Engineer: The target is a YchJ-like middle NTF2-like domain-containing protein from Gammaproteobacteria: MLKEVYCPCTQERLYHNCCQPYHNYTKRPNSAEQLMRSRYSAYALNLIDYIIKTWDPSTCPHFSTNKTHNTQWVKLIINRSWENKATHEAFVDFDAFYEQEGQMHRMHEISRFTKKDGGWLYLDGKVS

The starting binder is a nanobody, numbered sequentially along its chain: QVQLVESGGGSVQAGGSLRLSCAASGKTSSIYWMGWFRQAPGKEREGVAALTSSGSNIYYADSVKGRFTVSLDNAKNTVYLQMNSLKPEDTALYYCAASDHRGFIGLFTGAFKYWGQGTQVTVSA

Modelled complex:
Amino acid sequence: MLKEVYCPCTQERLYHNCCQPYHNYTKRPNSAEQLMRSRYSAYALNLIDYIIKTWDPSTCPHFSTNKTHNTQWVKLIINRSWENKATHEAFVDFDAFYEQEGQMHRMHEISRFTKKDGGWLYLDGKVS
Amino acid sequence: QVQLVESGGGSVQAGGSLRLSCAASGKTSSIYWMGWFRQAPGKEREGVAALTSSGSNIYYADSVKGRFTVSLDNAKNTVYLQMNSLKPEDTALYYCAASDHRGFIGLFTGAFKYWGQGTQVTVSA
């Protein structure tokens, strides 16, 4: 008896029609924004393998544990995204909101992505 | 090139409080994240709390929410962990850690590059 679940990245579309095809590898993101949304949903759902597999190896940290504690992500707002075609890099400016001790907190990041082998990968970002 | 030195550990009875400090030195301008991790005997190191070097983004493990508070004094390059309502299961070696990794890393142990030697916290029933 599994209830239908809204996708964390929008809270308006069902997961199976939004990020689940990316998380089960039946589809690949076509843009940095699409990748960023799918990674946000993976953080919200604690899908660590997806987070690692979509991280560029040159910048991906070494994970010495297969466990991490979830931040309770509750809302995502994408402010802007753009691409620098000369460098094959893309950027997504977003606010992600998380809940701690009954209070909502905001994390802002401008994330940087690169396109390799026909797919997008997360490189790093600036958190503020 | 970044050194971290923890202090403030010790023994307390359950329900007590301790305040840990971690002084950072060296090329501290490269640090984007600081945090506290712990390792109990026979267990893997786990994240406790972490924050960005700006102090604006703070993350806690579920097991310590509402009891522990992490904070940063940038003028002293020092991160603190205020530990209240301590329980025997909080007994562990507590490590300060820092990362020069840009972007969100939260409590991912593997994303932290610099580590202190640890300070022991023992909570008796």

Where does it sit?

Analyst: Its CDR2 and nearby framework lie against target strand residues, including Tyr98 and Gln100. Its CDR3 reaches the target's helical Tyr43, loop residues Pro61 and Phe63, and strand residue Gly125. All structures and outcomes here are computed predictions of the interface, not measurements. Each variant is compared with the parent sequence, the best design up to that point.

Engineer: Tell me if F108N compromises binding.

Analyst: Yes, predicted binding is severely compromised. The binder's Phe108, in CDR3, rests against the target's Tyr43, Ile48, Phe63 and Thr68. With asparagine, no reliable complex emerges, perhaps because this parent needs the ring in that mostly hydrophobic patch.

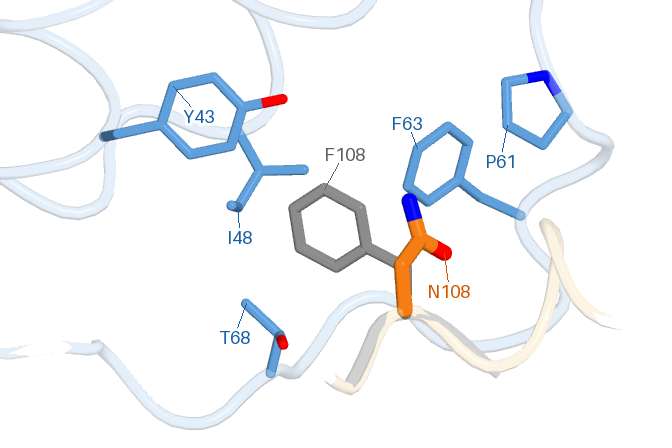
F108N is overlaid on the parent's pose near Tyr43, Ile48 and Phe63, with the old side chain gray, the new orange and target residues blue. Each close-up shows one of several predicted models, with close polar atoms joined by dashes; some don't hold up in repeat predictions, and the text doesn't count them.

Engineer: Is L107W+G110S worth synthesizing if my goal is tighter binding?

Analyst: No, it is predicted to bind far worse. In CDR3, Leu107 grazes the target's Thr68 and His69, and Gly110 skims Pro61 through Ser64. The variant's placement is uncertain. Added bulk may crowd the loop, but neither edit can be blamed individually.

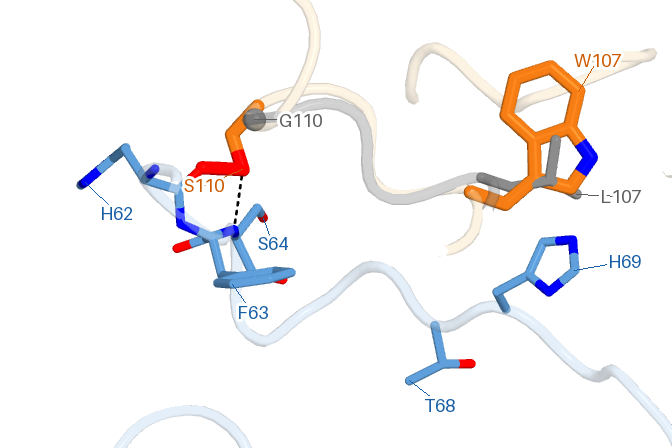
L107W+G110S is shown near the target's His62, Phe63 and His69.

Engineer: Is binding lower or higher after N57V?

Analyst: Much lower, by prediction. Asn57 in CDR2 hydrogen-bonds to the backbone of the target's Ser128. Valine's side chain cannot do that, which may be why the variant finds no convincing position.

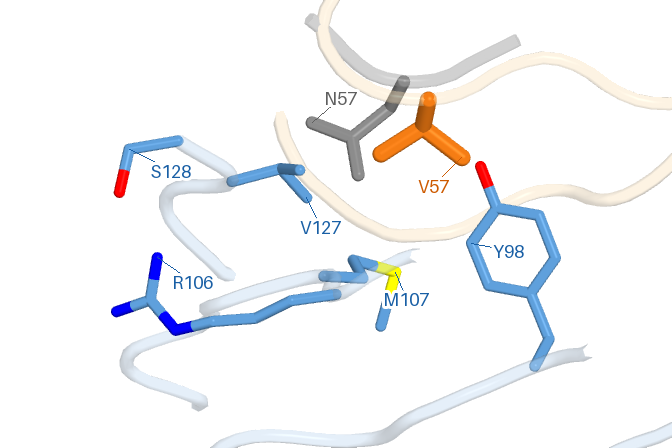
N57V is shown with the target's Tyr98, Arg106 and Ser128.

Engineer: Does N57I+I58T make the association less stable?

Analyst: Yes, the modelled association weakens. Ile57 trades the Ser128 hydrogen bond for nonpolar contact with the target's Met107 and Val127. Thr58 keeps its backbone bond to the target's Tyr98 but loses the one to Gln100. Either loss could matter.

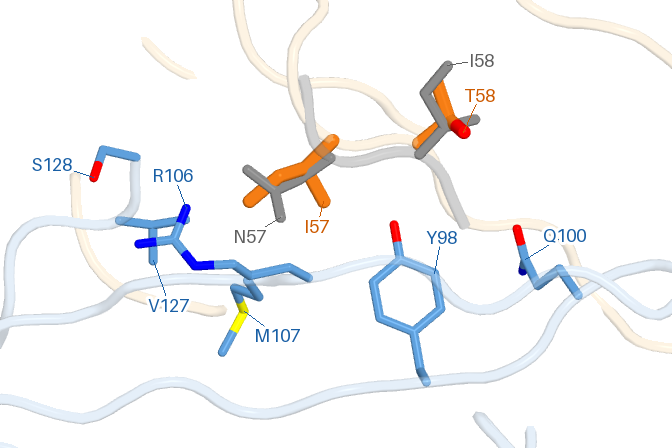
N57I+I58T is shown beside the target's Tyr98, Gln100, Met107 and Val127.

Engineer: How would you describe the impact of G103R?

Analyst: Strongly negative, the predictions say. Gly103 in CDR3 makes a backbone-to-backbone hydrogen bond with the target's Gly125. Such a close approach may leave no room for arginine, and the variant has no dependable placement.

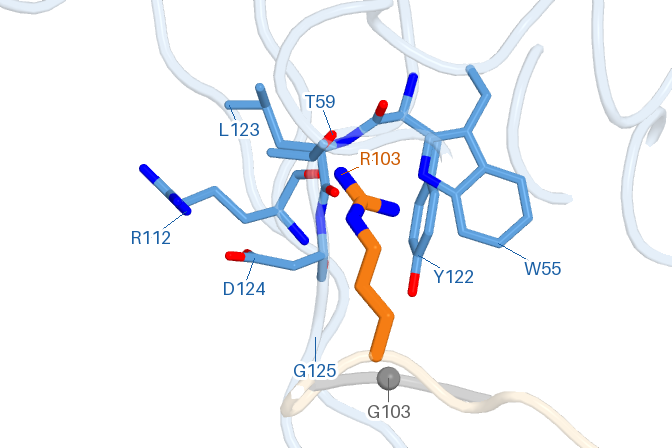
G103R is overlaid on the parent's pose near the target's Trp55, Tyr122 and Gly125.

Engineer: Tell me if G103Q compromises binding.

Analyst: Yes, predicted binding falls sharply. Neutral glutamine also leaves the complex unresolved, so arginine's positive charge is unlikely to be the whole problem.

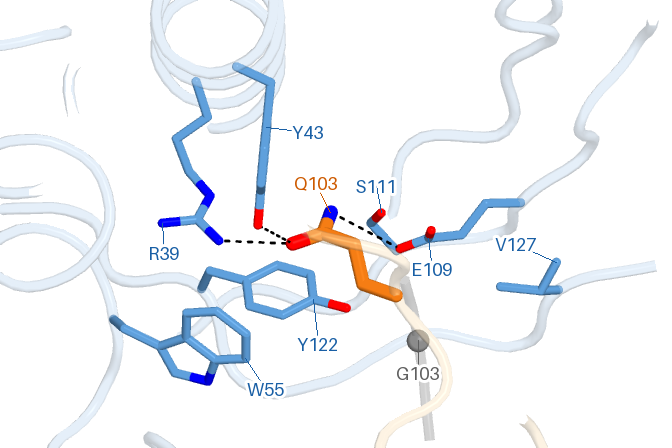
G103Q is shown among the target's Tyr43, Trp55 and Tyr122.

Engineer: Is G103D worth synthesizing?

Analyst: No, expect far weaker binding, again without a trustworthy complex. Positive, neutral and negative side chains all fare badly, suggesting that pairing with the target's Gly125 needs glycine's small size or backbone flexibility.

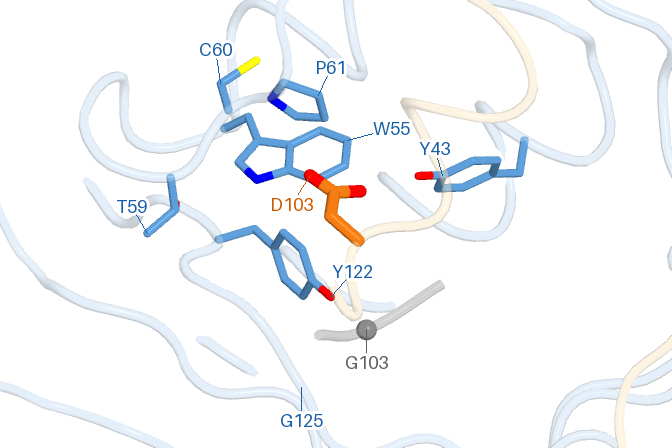
G103D is overlaid on the parent's pose near the target's Trp55, Pro61 and Gly125.

Engineer: Is binding lower or higher after R102H+G110Y?

Analyst: Lower, as modelled. His102 in CDR3, like the arginine, only brushes the target around Asp124 and Gly125. Tyr110 adds contact with the target's Phe63, and framework Lys65 gains contact with the target's Glu101. These gains don't explain the decline.

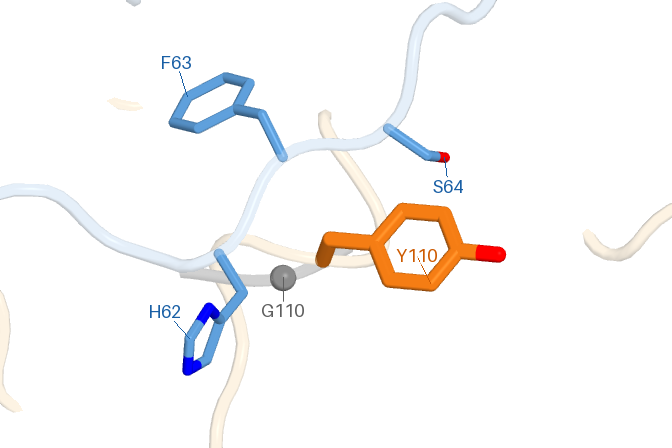
The G110Y edit is shown beside the target's His62, Phe63 and Ser64.

Engineer: Does Y32G make the association less stable?

Analyst: No, it is predicted to become far more stable, and this variant becomes the parent sequence. Position 32, in CDR1, has no persistent target contact before or after. Yet the binder's Asn57 switches from Ser128 to hydrogen bonds with the target's Tyr98 and Arg106 backbone. The binder's Thr52 gains contact with Val127, while its His101 leaves Trp55. Removing the ring may let the binding loops settle differently.

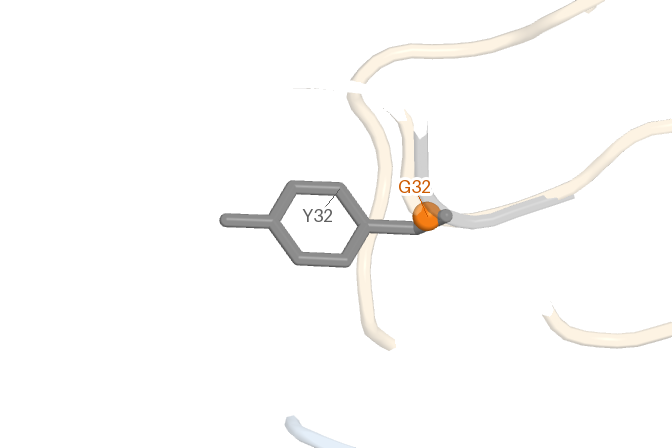
Y32G is shown with no target residue close enough to draw.

Engineer: What is the impact of N57K?

Analyst: Strongly negative, in the prediction. Lysine keeps the bond to the target's Arg106 backbone but loses the one to Tyr98, and touches Ser128 instead of Met107. The binder's Ile58 and Tyr60 lose their backbone bonds to Gln100, and Thr52 leaves Val127. The longer side chain seems to dislodge this stretch.

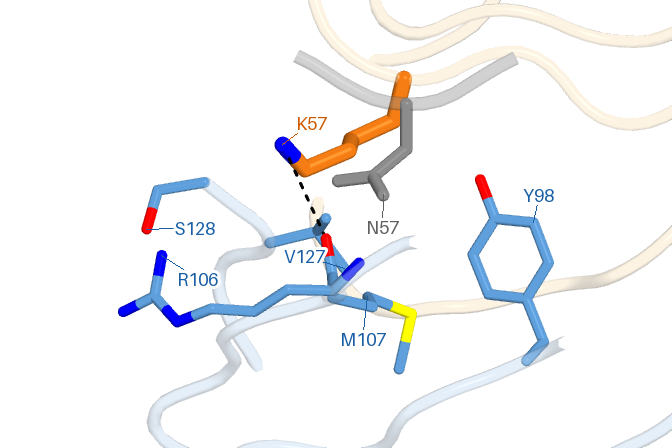
N57K is shown with the target's Tyr98, Arg106, Met107 and Ser128.

Engineer: Tell me if T52I compromises binding.

Analyst: No, predicted binding is about the same, so the parent stays. Both branched side chains at this CDR2 position lean against the target's Val127, and extra hydrophobicity apparently adds little.

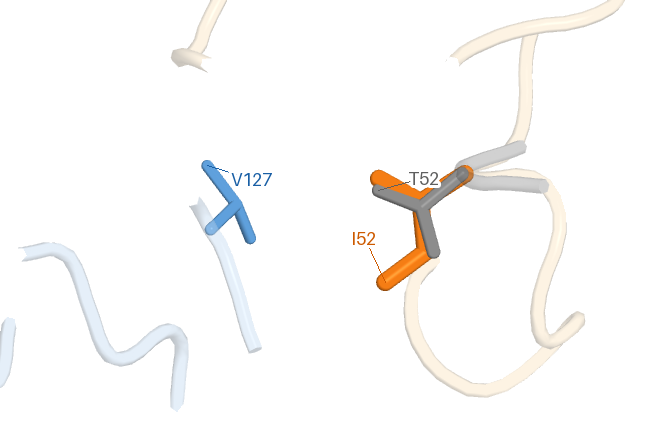
T52I is shown next to the target's Val127.

Engineer: Is T109P worth synthesizing for tighter binding?

Analyst: Probably not; computed binding looks unchanged. Neither residue at this CDR3 position holds a lasting target contact, and the loop seems to tolerate proline's rigidity. Thr109 stays.

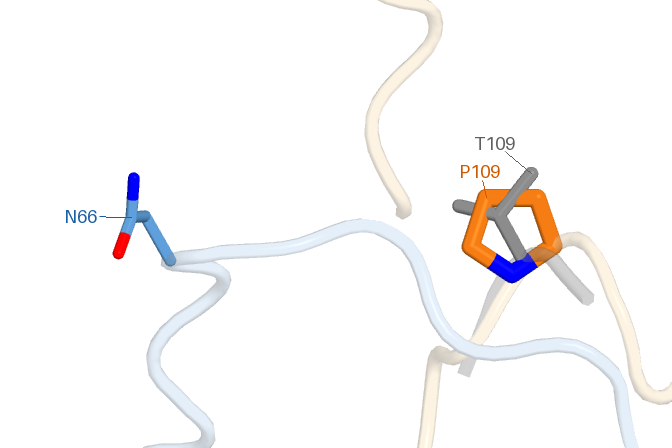
T109P is shown near the target's Asn66.

Engineer: On the current parent, is binding lower or higher after F108N?

Analyst: Higher, by prediction, and the edit is carried forward. Asn108 gives up the ring's contacts with the target's Tyr43, Ile48 and His69, keeps Phe63, and hydrogen-bonds to the His62 backbone. This edit was very damaging before Y32G, the only difference between the two parents. Gly32 may allow an arrangement that no longer depends on the ring.

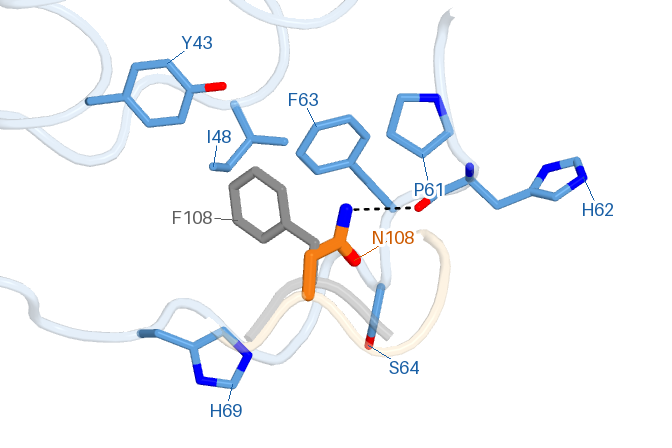
F108N is shown with the target's Tyr43, Ile48, His62 and Phe63.

Engineer: Does N57I+G110I make the association less stable?

Analyst: Yes, far less stable as modelled, with no credible docking. Ile57 cannot make asparagine's side-chain bonds to the target's Tyr98 and Arg106, and Ile110 adds bulk where glycine skims Pro61 and His62. The effects can't be separated.

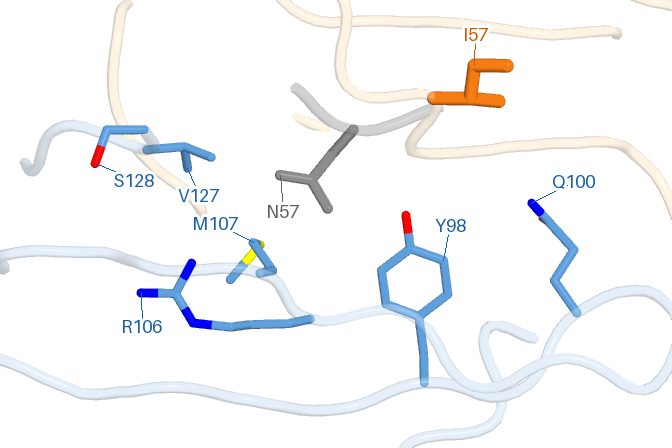
The N57I edit is overlaid on the parent's pose near the target's Tyr98, Arg106 and Met107.

Engineer: How would you describe the impact of Y59F+N108I?

Analyst: Positive, according to the prediction, and this becomes the parent sequence. Phe59 in CDR2 keeps tyrosine's contacts with the target's Thr71 and Tyr98 and adds Trp73. Ile108 gives up the His62 hydrogen bond but sits against both Pro61 and Phe63. Both edits plausibly suit these nonpolar surfaces, though neither can take sole credit.

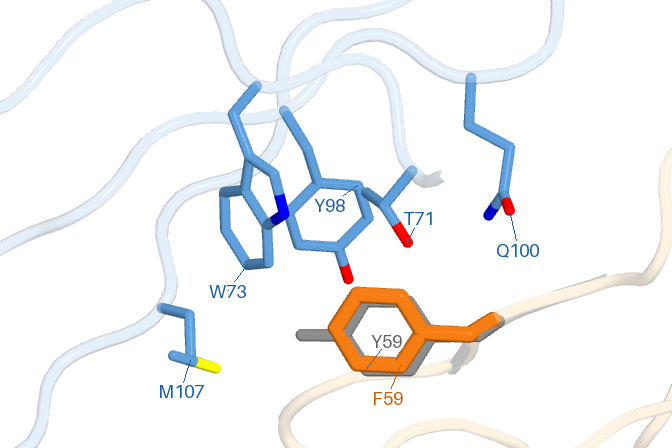
The Y59F edit is shown against the target's Thr71, Trp73 and Tyr98.

Engineer: Tell me if I108F+A111F compromises binding.

Analyst: Yes, predicted binding drops. Phe108 regains the target's Tyr43 and Ile48 and keeps Phe63, but leaves Pro61. Phe111, also in CDR3, keeps alanine's contact with Pro61 and adds Trp55. The added contacts don't account for the drop; two large rings may strain the loop.

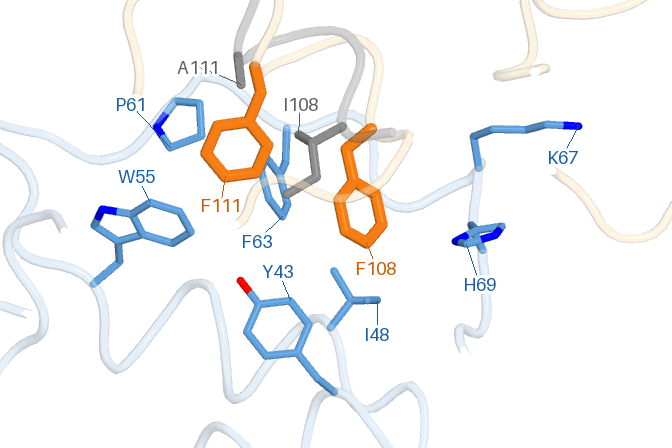
I108F+A111F is shown with the target's Tyr43, Trp55, Pro61 and Phe63.

Engineer: Is F104I worth synthesizing?

Analyst: No, it is expected to bind far worse. Ile104 in CDR3 retains contact with the target's Trp73 and Met107 and the backbone bond to Glu109, but no longer reaches Tyr43. The binder's Tyr60 also loses packing against Gln100, and Ile108 against Pro61. The aromatic ring probably anchors the wider interface.

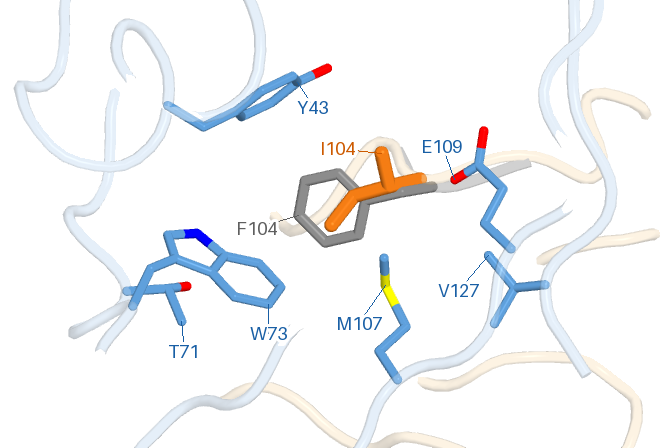
F104I is shown among the target's Tyr43, Trp73, Met107 and Glu109.

Engineer: Which design comes out best overall?

Analyst: The one carrying Y32G+Y59F+F108I relative to the start, with far better predicted binding and a confidently modelled interface: QVQLVESGGGSVQAGGSLRLSCAASGKTSSIGWMGWFRQAPGKEREGVAALTSSGSNIFYADSVKGRFTVSLDNAKNTVYLQMNSLKPEDTALYYCAASDHRGFIGLITGAFKYWGQGTQVTVSA

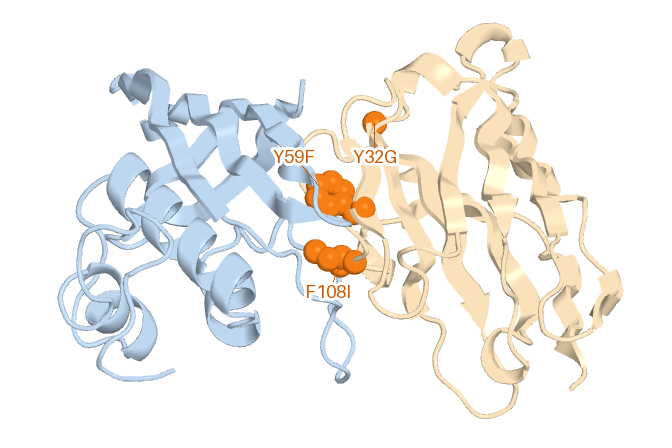
The whole final complex shows the target in pale blue, the binder in pale orange and side chains that differ from the start as orange spheres.

Engineer: So what does this target want from a binder?

Analyst: In CDR3, the predictions favor glycine at 103, pairing with the target's Gly125 backbone, and phenylalanine at 104, bridging Tyr43, Trp73 and Met107. In and around CDR2, they favor the short, polar Asn57 for the target's Tyr98 and Arg106, with backbone bonds from binder positions 58 and 60 to Gln100.

They also favor Phe59 and Ile108 as a pair, against the target's Trp73 and Tyr98 and its Pro61 and Phe63, respectively. Gly32 helps greatly from outside the interface, and the preference at 108 depends on it. The edits tried at 52 and 109 make little difference.

The predictions argue against hydrophobic or long side chains at 57, replacing Gly103, and losing the ring at 104. Added bulk at 107, 110 or 111 also looks unpromising, though it appears only in paired edits.